Side-chain swaps in a minibinder against an Enterobacter pilus chaperone

The chemical problem at this site was a surface made largely of beta strands, where greasy side chains alternate with polar ones and backbone groups lie open for hydrogen bonding. A binder had to cover the hydrocarbon without leaving polar groups buried and unpaired. The target was a fimbria/pilus periplasmic chaperone from Enterobacter hormaechei, possibly a single domain of it, and the binder had 91 residues.

Target sequence: MRSGLPVPEDRESLLWLNVKGIPATDGSEGKNTMQIAINSKIKLIYRPAALKGQTPESSAEKLKWNLTAKGLQVNNPTPFYMNFSRIEINHQALSGQYFVAPFSTLSISEGVMSPHGKVTWSLINDYGVKGPDKVTSY

Starting binder: GEELESDIEKVIKLLKKIIEELLKKEFISVQLTALISPDKIPFSLEFVGKDSEERAEKVKEFLKEKFRGYPNTTIIQSTDGDKSKVVIIID

Computed backbone of the complex, before any changes:
Amino acid sequence: MRSGLPVPEDRESLLWLNVKGIPATDGSEGKNTMQIAINSKIKLIYRPAALKGQTPESSAEKLKWNLTAKGLQVNNPTPFYMNFSRIEINHQALSGQYFVAPFSTLSISEGVMSPHGKVTWSLINDYGVKGPDKVTSY
Amino acid sequence: GEELESDIEKVIKLLKKIIEELLKKEFISVQLTALISPDKIPFSLEFVGKDSEERAEKVKEFLKEKFRGYPNTTIIQSTDGDKSKVVIIID
Repeated sequence: MRSGLPVPEDRESLLWLNVKGIPATDGSEGKNTMQIAINSKIKLIYRPAALKGQTPESSAEKLKWNLTAKGLQVNNPTPFYMNFSRIEINHQALSGQYFVAPFSTLSISEGVMSPHGKVTWSLINDYGVKGPDKVTSY
Repeated sequence: GEELESDIEKVIKLLKKIIEELLKKEFISVQLTALISPDKIPFSLEFVGKDSEERAEKVKEFLKEKFRGYPNTTIIQSTDGDKSKVVIIID
């Protein structure tokens, strides 16, 4: 039994790291000087060693896109966080930022929905760079 | 392996230190994403706005100084419109 912070070894984990900082000021103390504390939330993904040799991009074709009564859904049957760089539904680019957790389903509530159509999408790769566009019919 | 939690803690401490210094020197209002994996640790900083390229360049120079002397470190800057990125890869 471990007393530390256990994480699953069969999937990626998402961690939020909070960092607080105060921008430097040049000796205006004692005056009506305002210092603004800045809080940054950092998205940190941990990939266990068991997933070595696979990536979100190499597993991207496993994503399932379906139109349901709740809107367009994407099911992620993989152990990776799928961070989308771009989603376009029937030629309408979505404005939101989306990701889908391992073994989870995301419902998308924006975009022009029709009974049948196409989704153009791409992932952010391990280096934070947009990967190739993919097109899926639904 | 058996040193996995120690490695995570080391990376978190490094990231916290870097971000704290960046916030003191530069006002940063962007998303930061990092990946901890068995063989490399890439992280990226994204800057948005008309001065995004200038801010990214200042941060790139800071990171170059911070990582001077570290082998296997790559720092890349790119700009697309009003968005700029700095990516650092630690092998």

All structures and outcomes here came from computed models scored at the interface, and none was measured.

In the starting model, the binder's first strand paired with the target strand running from K43 to R47. Its first helix lay across target L17, V19, I38 and Y46, while its second and fourth strands met target Y127. Each variant was built on the incumbent, the best design up to that point, and compared with it. Swaps always refer to binder residues.

1. P38E replaced a proline in the loop after the binder's first strand, where it rested against target A49. The swap was expected to hurt, and the starting design stayed. The variant could not be placed on the target with confidence, so there were no new contacts to read. Proline restricts the backbone and offers a small nonpolar surface, and a flexible, charged glutamate plausibly gave up both advantages.

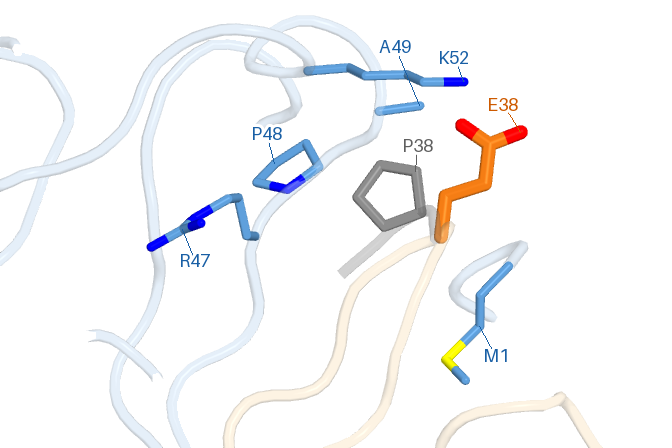
P38E beside target R47, A49 and K52, with the old side chain in gray, the new one in orange and target residues in blue. Throughout, dashed lines are the polar contacts of just the one model drawn; a bond that most other predictions lack is treated as absent in the text.

2. L35A shortened a first-strand leucine that lay against target I45, R47 and D126. This variant was far inferior by the score and had no reliable binding pose. A methyl group probably could not fill the space between the target's isoleucine and the carbon stems of its two charged neighbors.

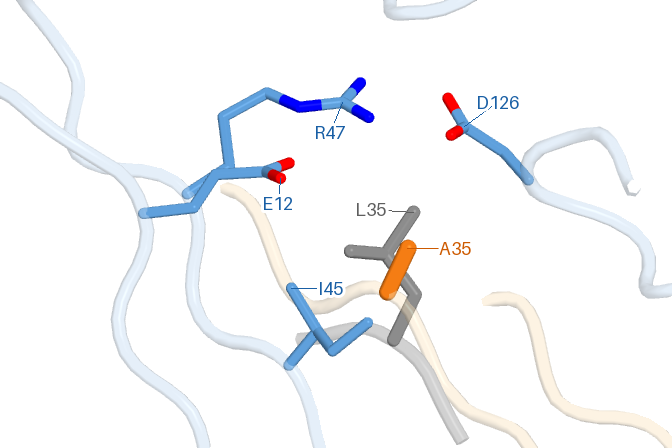
L35A with target I45, R47 and D126.

3. I76Y changed a third-strand residue that had no consistent contact with the target. It was expected to help and became the incumbent. The tyrosine only grazed target Y127 and V129. Its longer reach may have extended the edge of the interface, although such light contact explained little.

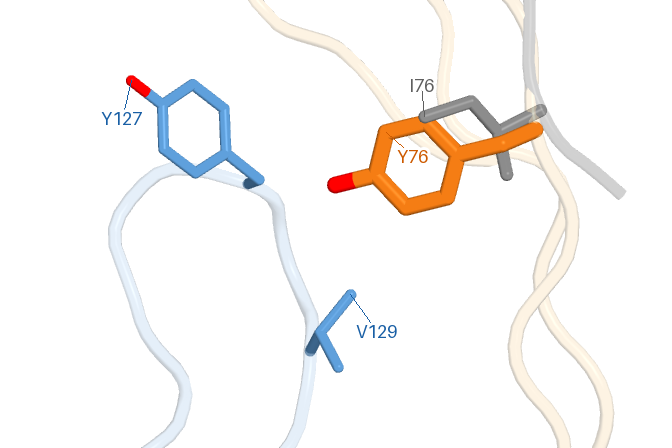
I76Y near target Y127 and V129.

4. L35Y put an aromatic ring in place of the leucine nestled among target I45, R47 and D126. By the score it was much inferior to the incumbent, and again no trustworthy pose emerged. With both alanine and tyrosine failing here, the likely requirement was a close fit to leucine's size and branched shape.

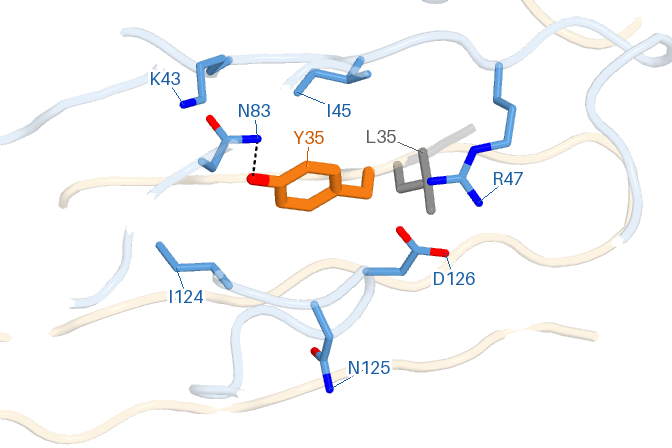
L35Y amid target K43, I45, R47 and D126.

5. A34M lengthened a first-strand alanine whose backbone hydrogen-bonded to target K43 and I45. The change was expected to hurt. Those bonds survived, and both the methionine and binder I36 gained contact with target L44, while binder T33 lost contact with target K43. The longer chain may have crowded the paired strands, though the contacts did not establish that.

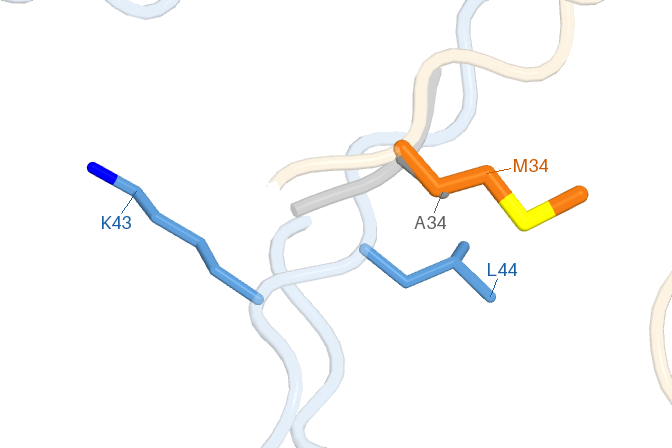
A34M next to target K43 and L44.

6. E9D trimmed one carbon from a glutamate in the first helix that had no stable partner on the target. The score was essentially level, so the incumbent stood. The aspartate formed a salt bridge with target R2, binder E5 hydrogen-bonded to the backbone of target S3, and binder I36 met target L44. Polar pairs near a chain terminus compete with water, which may be why these added no predicted benefit.

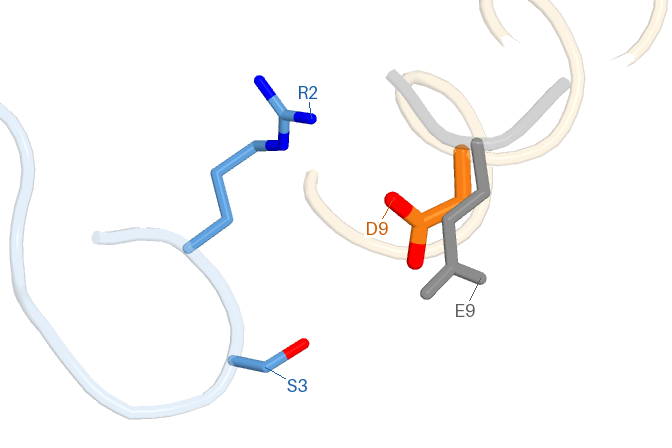
E9D alongside target R2 and S3.

7. P38E was tried again, now in the design carrying Y76, where the proline touched target K52 as well as A49. It was expected to hurt badly, and no dependable pose was found. A nearby lysine might seem to invite an acid, but the results in both backgrounds suggested that proline's rigidity or packing mattered more.

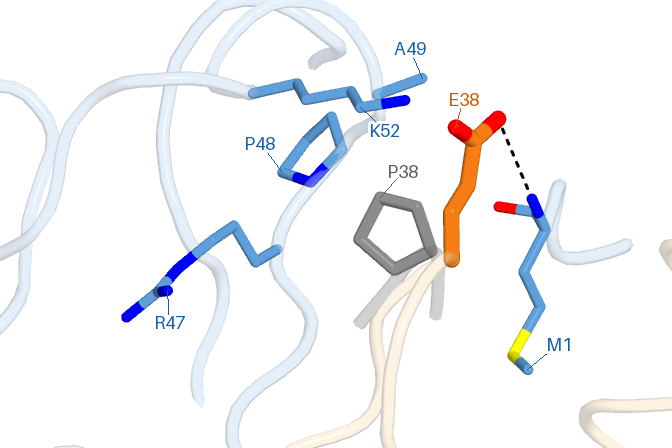
P38E with target R47, A49 and K52.

8. L23F enlarged a first-helix leucine that leaned on target I38. The variant was neither superior nor inferior by the score and was not kept. The ring reached target K20, G21 and I38, and binder I36 picked up target L44, but binder I19 lost target I42. The position apparently had room for a larger hydrophobe, with gains and losses perhaps cancelling.

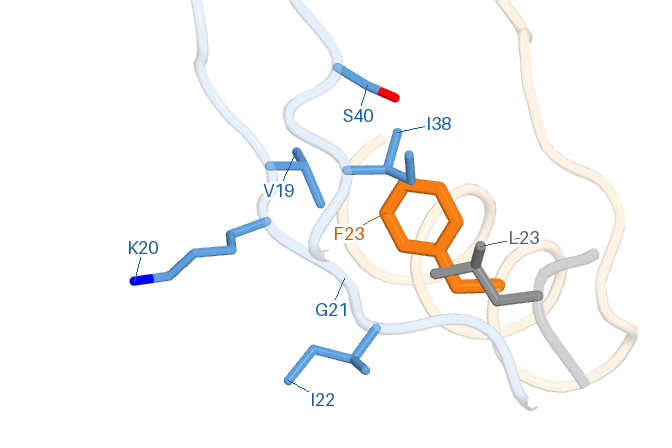
L23F beside target K20, G21 and I38.

9. Q31Y replaced a first-strand glutamine that brushed target W16, K41 and K43. No real change was expected from it, and the incumbent remained. The tyrosine found no lasting contact, although binder I8 gained target S3 and binder I36 gained target L44. This side chain seemed to contribute little in either form.

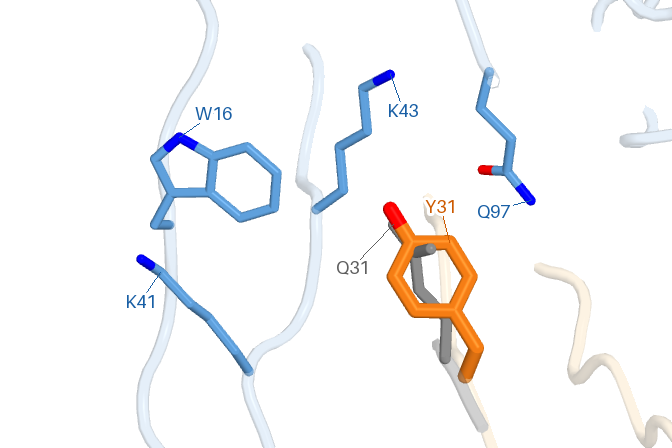
Q31Y near target W16, K41 and K43.

10. I19Q put a polar amide into the first helix, where isoleucine had packed against target V19 and I42. The result was far superior by the score and took over as the incumbent, with Y76 retained. Glutamine kept the contact with target V19 and hydrogen-bonded to target S40, probably covering the valine with its carbon stem while its tip satisfied the serine. Binder I36 also met target L44, but that had happened in neutral and losing variants too, so the hydrogen bond was the better explanation.

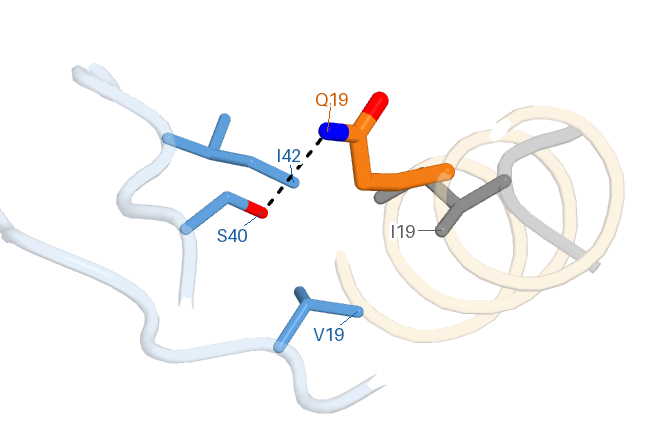
I19Q with target V19, S40 and I42.

11. T33Q exchanged a first-strand threonine that sat against target K43. Here the swap was expected to hurt a great deal. The glutamine made only glancing contact with that lysine. Threonine's beta branching favors an extended backbone, so its loss may have loosened the pairing strand as well as the local packing.

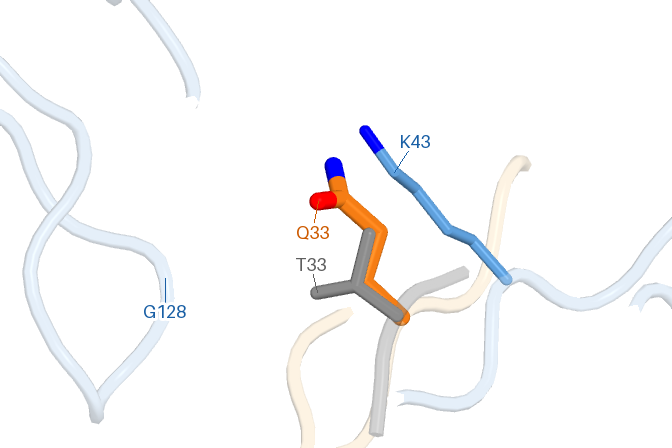
T33Q near target K43 and G128.

12. L23A cut back the helix leucine, which in this incumbent covered target G21 and I38. The variant came out inferior by the score. Alanine lost both contacts and merely skimmed target I22 and A24. Since phenylalanine had been tolerated, the position appeared to need enough hydrophobic bulk to span the gap, without being strict about shape.

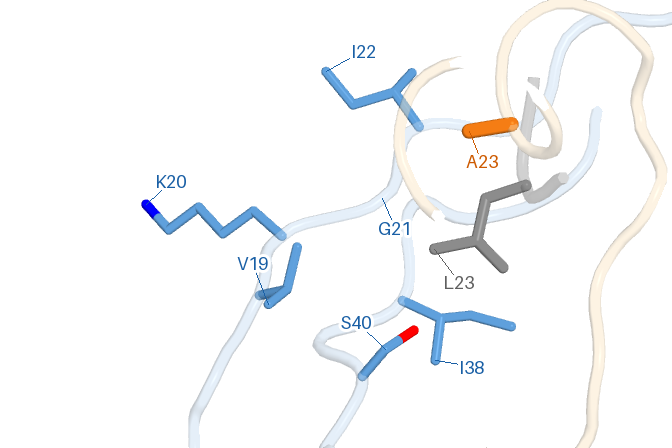
L23A among target G21, I22 and I38.

13. Y76F removed the hydroxyl from the third-strand tyrosine, which lightly touched target Y127. This was expected to hurt, so tyrosine stayed. The phenylalanine just reached target V129, and binder K40 gained a hydrogen bond to target Y127, while binder I12 lost target L44 and binder L23 lost target G21. Tyrosine had now beaten two purely nonpolar residues, suggesting that its hydroxyl mattered, though no hydrogen bond from it was seen.

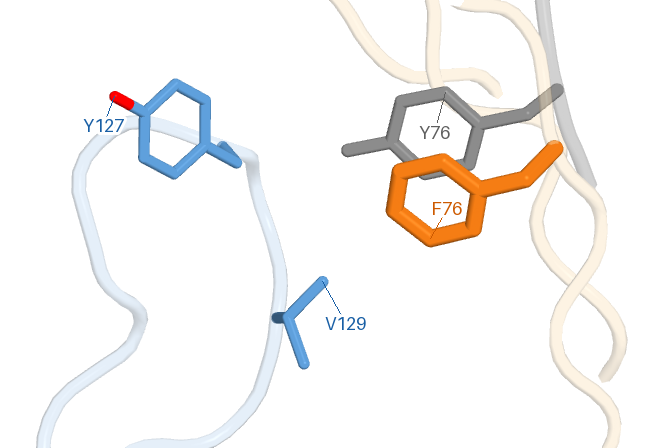
Y76F close to target Y127 and V129.

14. K24Y changed a lysine at the end of the first helix, whose backbone hydrogen-bonded to that of target A24. The score marked it as far inferior. The tyrosine packed against target P23 and I38, the backbone bond disappeared, and the binder shifted. Binder L4 gained target L5 and V7, and binder I12 moved from target L44 to V19, while binder Q19 lost target V19 and binder L23 lost target G21. Accommodating the ring seemed to pull the helix out of a better arrangement.

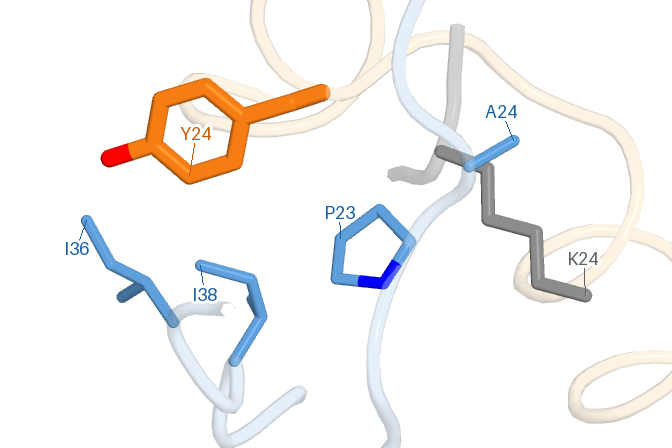
K24Y with target P23, A24 and I38, the old binder laid onto the new pose.

15. E3T altered a glutamate in the binder's N-terminal loop that made no persistent target contact. It was expected to hurt severely. The threonine made no steady contact either, and the one loss was between binder I12 and target L44. The contacts did not account for an effect this large.

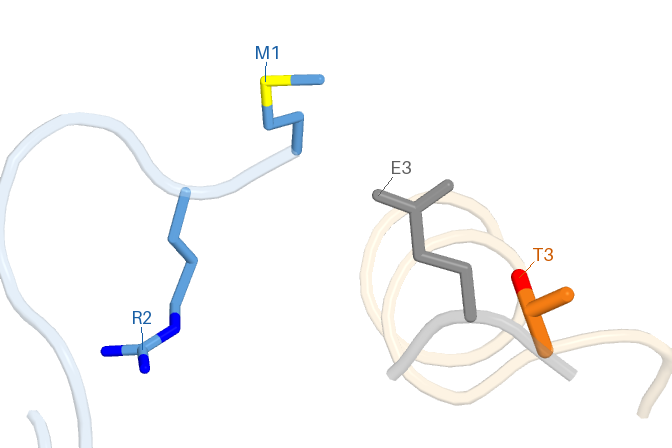
E3T near target M1 and R2.

16. P42I replaced a proline in the binder's second strand that rested on target Y127. The swap was expected to help greatly, and it joined Y76 and Q19 in a new incumbent. Isoleucine packed against both target D126 and Y127. Binder K40 hydrogen-bonded to target Y127, binder A34 gained target L44 and binder P38 gained target R47, although binder T33 lost target K43. Isoleucine supplies more hydrophobic surface and restores the backbone NH that proline lacks, so it probably suited both the strand and the target's ring.

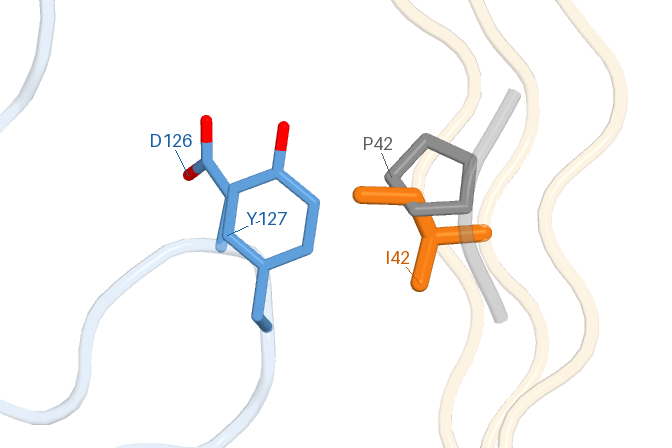
P42I against target D126 and Y127.

17. D80Q removed a charge from a third-strand position with no regular target contact. The score stayed about the same, and the incumbent was kept. Glutamine did not engage the target either, consistent with a position outside the interface.

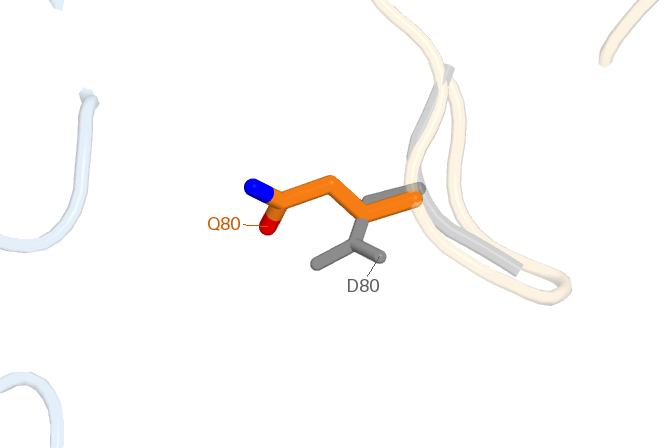
D80Q, with no target residue close enough to be drawn.

The best design overall was I76Y+I19Q+P42I, which was far superior to the start by the score and had a confidently predicted interface.

Final binder: GEELESDIEKVIKLLKKIQEELLKKEFISVQLTALISPDKIIFSLEFVGKDSEERAEKVKEFLKEKFRGYPNTTIYQSTDGDKSKVVIIID

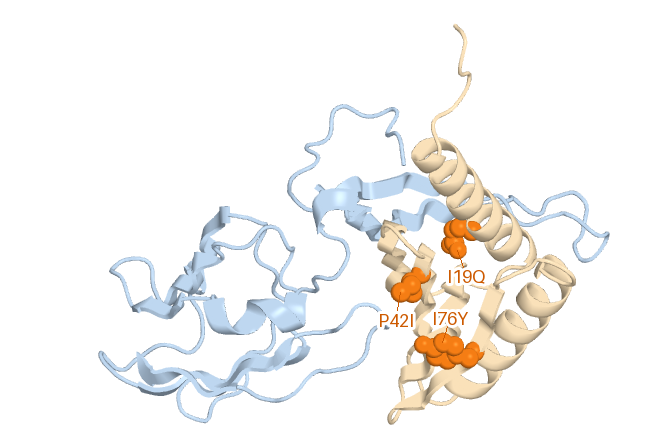
The final complex, with the target in pale blue, the binder in pale orange and the side chains that differ from the start as orange spheres.

For this target, the predictions favored a binder strand, residues 32 to 36, paired by backbone hydrogen bonds with target K43, I45 and R47. Along that strand they preferred threonine at 33, a small residue at 34 and leucine at 35, followed by proline at 38 in the loop. On the binder's helix they favored glutamine at 19, able to cover target V19 and bond to target S40, and a sizable hydrophobe at 23 against target I38. Around target Y127, the preferred binder residues were isoleucine at 42 and, for less clear reasons, tyrosine at 76.

The predictions argued against shrinking binder L23 or L35, adding bulk at 34 or 35, putting an acid at 38, and placing a ring at 24, where the helix backbone met target A24. They also favored keeping binder E3 despite its lack of contacts. Extra contacts alone were a poor guide, and the largest predicted gains came where a side chain matched the chemistry of a patch the binder already touched.